A site that mixes arginines, polar loops and exposed hydrophobic side chains poses a chemical problem: a binder must cover the nonpolar surface while compensating every charged or polar group it takes out of water. Here the site belongs to the tick sex-regulated protein janus-B, and the binder is an antibody Fv. All structures and binding effects below are computed, not measured in a laboratory.

Target: MCSVTAALNNIADVNLEVGRSRYVLIKAYEKEDEDSYKYIVRGSVLAANHTEVYDKEQAALKAAGLESECVGGGYIIHLPDTKELKVYGNSQTYGKADHAKATEILKKQYPTYSSITWSNDVIV

Starting design: VH: EVQLVQSGAEVKKPGASVKVSCKASGYTFNVYDIHWVRQAPGQGLEWIGGIIPKYGTAKYRQKFQGRVTMTADTSTSTVYMELSSLRSEDTAVYYCARGPFNLVGVFLDFLFPVWGQGTLVTVSS VL: DVQVTQSPSSLSASVGDRVTITCRSSQSLSDGDDDDDLSWYLHKPGKAPQLLIYEANNRVSGVPDRFSGSGSGTDFTLTISSLQPEDFATYYCMQYDGDSATFGQGTKVEIK

Predicted starting complex, target first:
Amino acid sequence: MCSVTAALNNIADVNLEVGRSRYVLIKAYEKEDEDSYKYIVRGSVLAANHTEVYDKEQAALKAAGLESECVGGGYIIHLPDTKELKVYGNSQTYGKADHAKATEILKKQYPTYSSITWSNDVIV
Amino acid sequence: EVQLVQSGAEVKKPGASVKVSCKASGYTFNVYDIHWVRQAPGQGLEWIGGIIPKYGTAKYRQKFQGRVTMTADTSTSTVYMELSSLRSEDTAVYYCARGPFNLVGVFLDFLFPVWGQGTLVTVSS
Amino acid sequence: DVQVTQSPSSLSASVGDRVTITCRSSQSLSDGDDDDDLSWYLHKPGKAPQLLIYEANNRVSGVPDRFSGSGSGTDFTLTISSLQPEDFATYYCMQYDGDSATFGQGTKVEIK
């Protein structure tokens, strides 16, 4: 049951740079309707830590009238030239994200990619 | 399989130069950092410097600045480290190590998950 | 350059012992305990070093769960919960700052 508002529909499901990003998995939701939510993926190559990635996105979500919770982090290698995504790793502050869930979101966003994979075990 | 294979042991006299090679395989060579770390007898590990092969960007620890040069040959997937004006304290095992994926062109994270087998360089009179 | 100091320099232990190694940095590696630029390596003579832990507490794939990292800011700890015969080695912490990487002086873990 999700009354998907214009605010939730207007935020991107994925915002991710090319290369190796620190990423966070974010639950974005309506304050007044806890059943109206979605998970989004946000990643930044130049961020020094996962908190920097989430704080920027939390501020943007608040400006859009949404609440949020960071539900974990890790890394994503994004190679558009070979149409690949690799999801792995952990965040010291937010813990390990559900990489399978992040991968599901990425597959919807990048339906033509040849390889979108995840691992709890791989550093690259 | 990601592998780094280094050139063989070298014996050099003081004042000479040495050039150690590190041939990479099993991954896209030019978009990962390559770093060099050494260990002298009875000493700990010491980072020497690194290179981002795609951009040719190199950075060296200050104590080696002026004596070390790192280069990459993308056609052979090989990085070279040349250390000049050798002294007896340069006797060490020299390791190359693969660093993180890097399409930015500057060094961001220093992590070394994959290492070469090491190259013993002996400097003696 | 940041100075990194390990303690102890060496220790003797038996199989099954809990081992704790500390690493102190002359400068804080982050604001609190987020993505500290501190990693741990294992090194045995005649072999290449092996990355165990990155960003203070992230265990690398294939590293046994008896290895754990903790700490933040300037003080970090590597713990081996139950020492095994293959764990007798020298352990190094390493800090970096975008310009250079600095290893601690090492902690040699020897059989008692």

Numbering is sequential along each chain. Binder residues are labelled heavy or light, and all others belong to the target. Each mutant is made from and compared with the parent, the best design so far.

## Light D36T

Light Asp36, in CDR-L1, rests against Gln92 and hydrogen-bonds to it through both backbone and side chain. Swap in D36T and the Fv ends up a weaker predicted binder. The mutant has no reliably modelled pose, but short, branched threonine probably cannot reproduce the carboxylate's hydrogen bond.

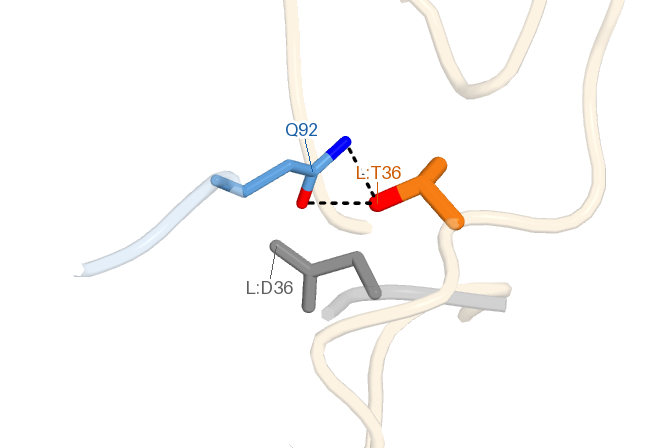
Light D36T beside Gln92, with the old side chain gray, the new one orange and the target blue. The close-ups each come from a single predicted structure, whose polar contacts are dashed; the discussion ignores those that don't recur across predictions.

## Light D35S

Light Asp35 forms a salt bridge with Arg22, lies against Asn49 and His50, and hydrogen-bonds to His50 and, through its own backbone, Gln92. Set against the parent, D35S is far inferior in predicted binding. Its placement on the target is uncertain. Serine likely lacks the charge and reach to link Arg22 with His50.

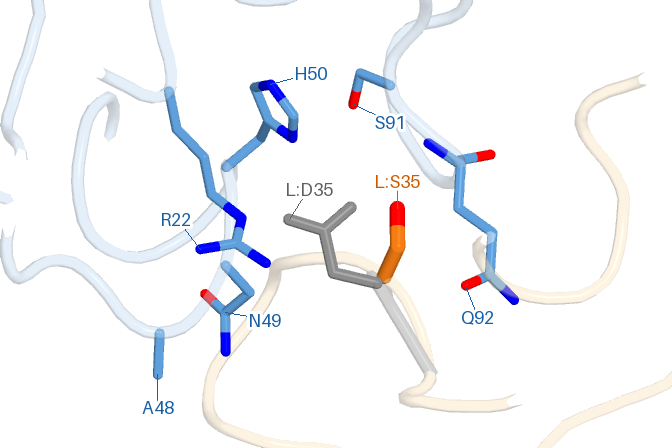
Light D35S laid onto the parent's pose, with Arg22, Asn49, His50 and Gln92.

## Light D31G

Light Asp31, earlier in the same loop, makes no lasting target contact. With D31G, computed binding improves, and this mutant becomes the parent. Glycine makes no steady contact either, so the contacts do not explain the gain. Less charge crowding or more backbone freedom may help this aspartate-rich loop settle.

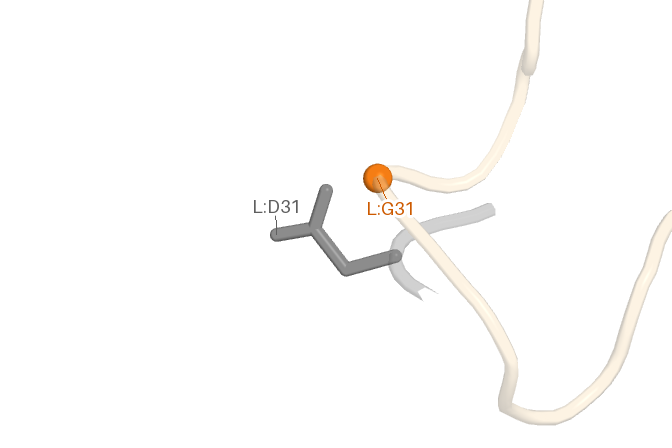
Light D31G, with no target residue near enough to draw.

## Light D37G

Light Asp37 also lies in CDR-L1 without a steady partner on the target. The affinity of D37G is estimated to be higher than the parent's, and the replacement is carried forward. The position still forms no lasting contact, suggesting another indirect effect on the loop's shape or charge.

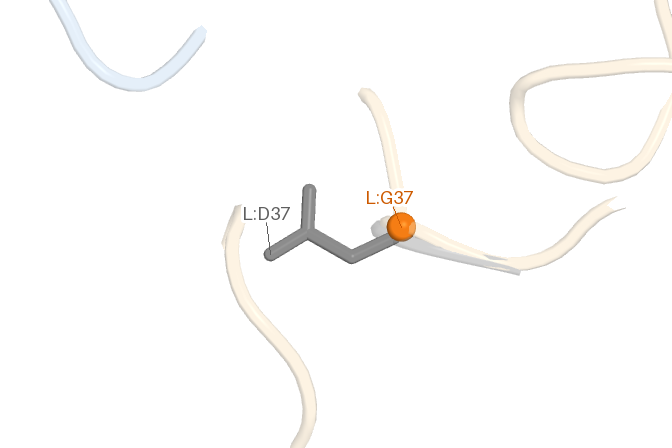
Light D37G, with no target residue close enough to show.

## Light D34T

Light Asp34 touches Asn49 and hydrogen-bonds to the backbones of His50, Thr51 and Thr93, as well as to the threonine hydroxyls. Swapping in D34T gives a weaker binder in the prediction, so aspartate stays. Threonine keeps only the Asn49 contact, and light Gly31 loses a backbone hydrogen bond to that residue. A hydroxyl seems a poor substitute for a carboxylate surrounded by donors.

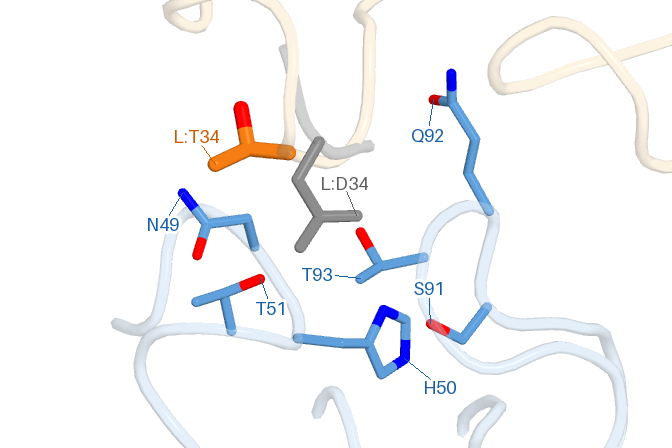
Light D34T among Asn49, His50, Thr51 and Thr93.

## Light V60Y

Light Val60, in CDR-L2, sits against Val122. Compared with the parent, V60Y shows far inferior modelled binding and is dropped. The tyrosine meets Val124 instead, and contacts shift in both chains, including the loss of heavy Pro100's packing against Arg20. The ring may be too bulky for valine's place, displacing the target's C-terminal tail.

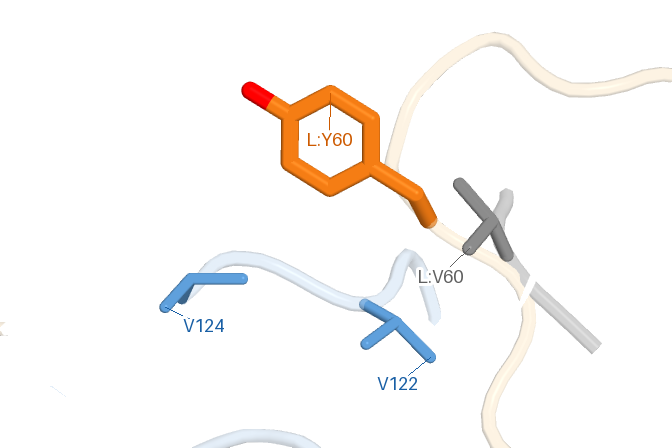
Light V60Y with Val122 and Val124.

## Heavy F101V + light Y54A

Heavy Phe101, in CDR-H3, covers Gly19, Arg20, Ile77 and Leu79 and shares a backbone hydrogen bond with Val124. Light Tyr54, in the framework, leans on Val122. With F101V + Y54A, predicted binding improves, and both replacements enter the parent.

Heavy Val101 keeps Gly19, Arg20 and Ile77, while light Ala54 only grazes Val122. Light Asn58 gains contacts with Val122 and the Asn90 backbone, and heavy Val104 reaches Val45, though some other contacts disappear. Smaller side chains may let the surfaces fit better, but this comparison cannot divide the credit.

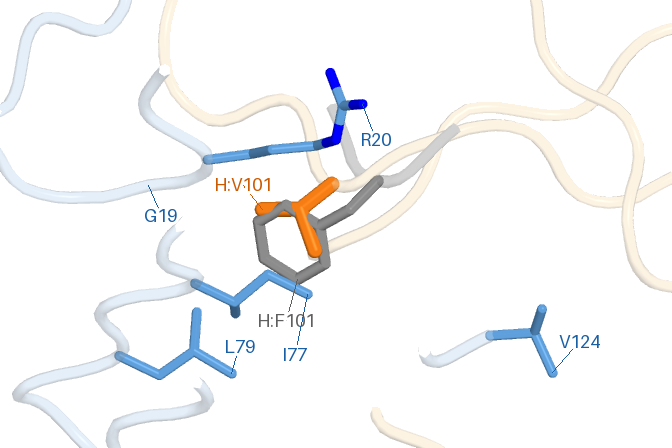
Heavy F101V with Gly19, Arg20, Ile77, Leu79 and Val124.

## Heavy V101F

Heavy Val101 touches Gly19, Arg20 and Ile77, and V101F restores the ring while keeping light Ala54. Affinity is estimated to be lower than the parent's, so valine remains. Phenylalanine regains Leu79, but light Asn58 and light Arg59 lose hydrogen bonds to the backbones of Asn90 and Val122, respectively. Valine itself is therefore favored in this background, perhaps because it lets the light chain seat better.

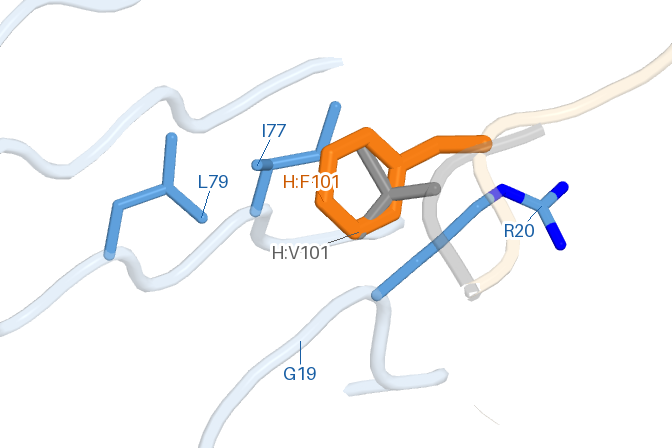
Heavy V101F with Gly19, Arg20, Ile77 and Leu79.

## Heavy D109Y

Heavy Asp109, in CDR-H3, forms salt bridges with Arg20 and Arg22. Swap in D109Y and the Fv is predicted to bind far more weakly. Tyrosine merely brushes Val45, and neighboring CDR-H3 residues lose their packing against Arg20, Val45 and Leu46. Removing the countercharge and adding bulk probably unsettles the whole loop.

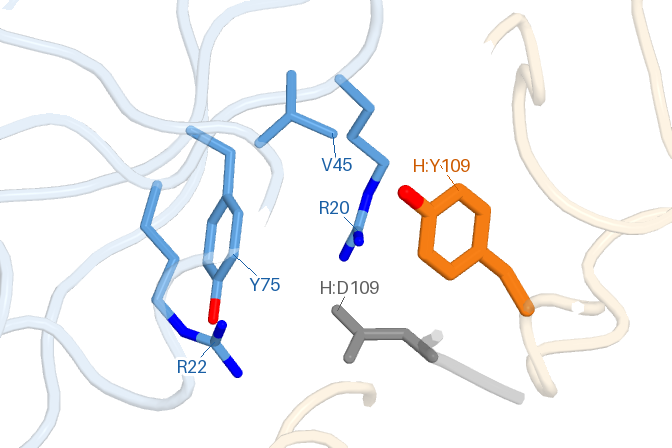
Heavy D109Y with Arg20, Arg22, Val45 and Tyr75.

## Light E55S

Light Glu55, in CDR-L2, pairs with Arg22 in the starting design but only skims Tyr75 and Gln92 in the parent. Set against that parent, E55S is about equal in computed binding and is not kept. Serine hydrogen-bonds to Tyr75, while light Asp34 shifts from Thr51 toward His50. The glutamate's charge appears dispensable in this background.

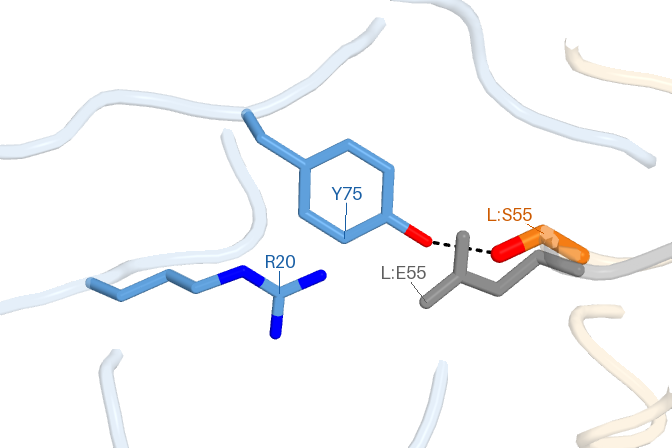
Light E55S with Arg20 and Tyr75.

## Heavy L111Q

Heavy Leu111, in CDR-H3, makes only glancing contact with Arg20. With L111Q, predicted binding holds, and the parent is unchanged. Glutamine lightly touches Arg20 and Val122. The position is probably too peripheral for this change in polarity to matter.

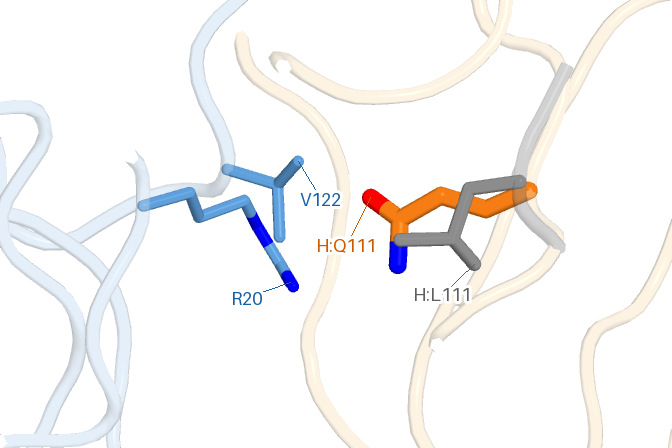
Heavy L111Q with Arg20 and Val122.

## Heavy L103T + heavy D109E

Heavy Leu103, in CDR-H3, just reaches Val18, Gly19 and Leu79, while heavy Asp109 bridges Arg20 and Arg22. The affinity of L103T + D109E is estimated to be far lower than the parent's, and neither replacement is kept.

Threonine settles against Val18 and Gly19 and hydrogen-bonds to the Val18 backbone, and glutamate retains the salt bridges. However, heavy Val101 loses Arg20 and light Asp34 loses its bonds to Thr51. The local gains may come at the expense of overall fit, though this mutant alone cannot show which replacement is responsible.

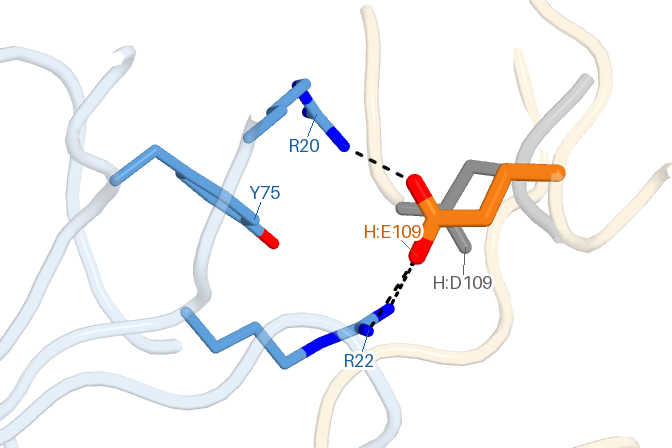
Heavy D109E in the double mutant, with Arg20, Arg22 and Tyr75.

## Heavy D109E

D109E alone lengthens heavy Asp109, the partner of Arg20 and Arg22, by a methylene group. With this swap the Fv ends up a weaker predicted binder, so aspartate stays. The salt bridges persist, but heavy Val104 loses Val45 and light Asp34 again trades Thr51 for His50. The extra length likely alters the spacing between the proteins. The double mutant's larger loss suggests that heavy L103T adds a cost, at least alongside glutamate.

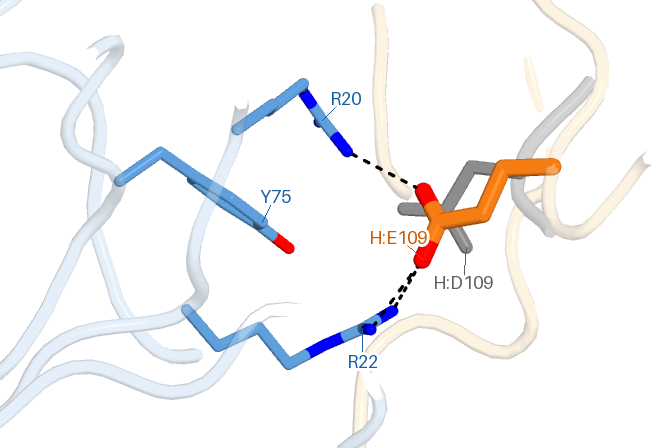
Heavy D109E alone, with Arg20, Arg22 and Tyr75.

## Heavy P100V

Heavy Pro100, near the start of CDR-H3, has only marginal contact with Arg20. Against the parent, P100V is far inferior in modelled binding. Valine presses more closely on Arg20, but heavy Asp109 loses its salt bridge to Arg22 and heavy Leu108 leaves Leu46. Proline's restricted backbone probably holds the loop in a shape that supports those contacts.

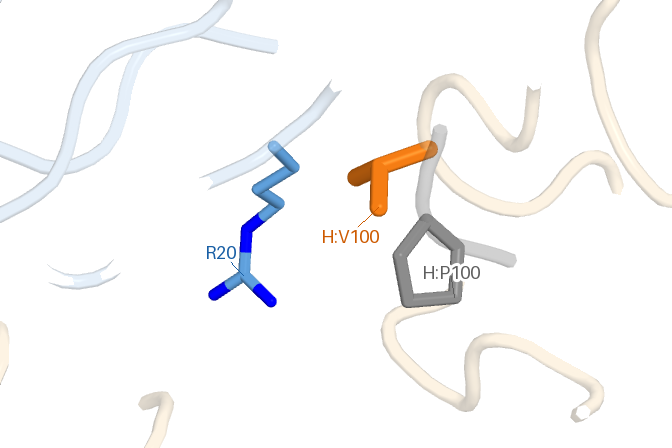
Heavy P100V beside Arg20.

## What the target wants from a binder

The best design overall carries light D31G + D37G + Y54A and heavy F101V, and its predicted binding is far better than the starting design's.

Final design: VH: EVQLVQSGAEVKKPGASVKVSCKASGYTFNVYDIHWVRQAPGQGLEWIGGIIPKYGTAKYRQKFQGRVTMTADTSTSTVYMELSSLRSEDTAVYYCARGPVNLVGVFLDFLFPVWGQGTLVTVSS VL: DVQVTQSPSSLSASVGDRVTITCRSSQSLSGGDDDDGLSWYLHKPGKAPQLLIAEANNRVSGVPDRFSGSGSGTDFTLTISSLQPEDFATYYCMQYDGDSATFGQGTKVEIK

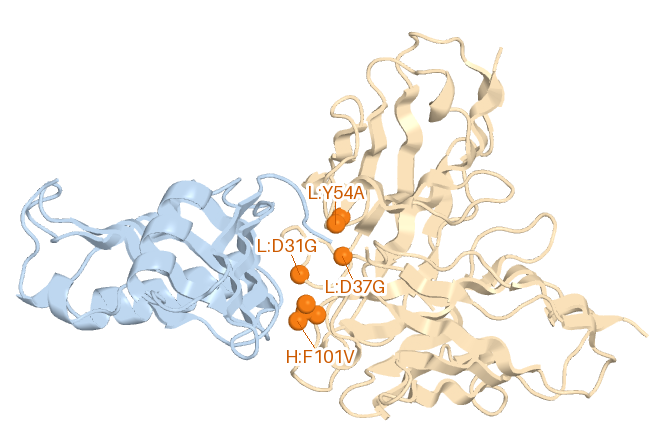
The final complex, with the target pale blue, the binder pale orange and side chains that differ from the start as orange spheres.

The predictions favor precisely placed aspartates. Heavy Asp109 pairs with Arg20 and Arg22, where even glutamate does less well. Light Asp35 links Arg22 and His50, light Asp34 engages Thr51 and Thr93, and light Asp36 holds Gln92. At light positions 31 and 37, where aspartate has no steady target partner, glycine is preferred.

For nonpolar contacts, they favor compact side chains: heavy Val101 over Gly19, Arg20 and Ile77, and light Val60 against Val122, whose backbone pairs with those of light Arg59 and light Ser61. Heavy Pro100 is favored too, probably for loop shape. Light position 55 tolerates serine and heavy position 111 glutamine, while the separate value of light Ala54 is unresolved.

The predictions argue against trading the contacting aspartates for neutral residues, putting aromatic rings in place of these valines, or accepting a new local contact at the cost of the surrounding salt bridges and hydrogen bonds.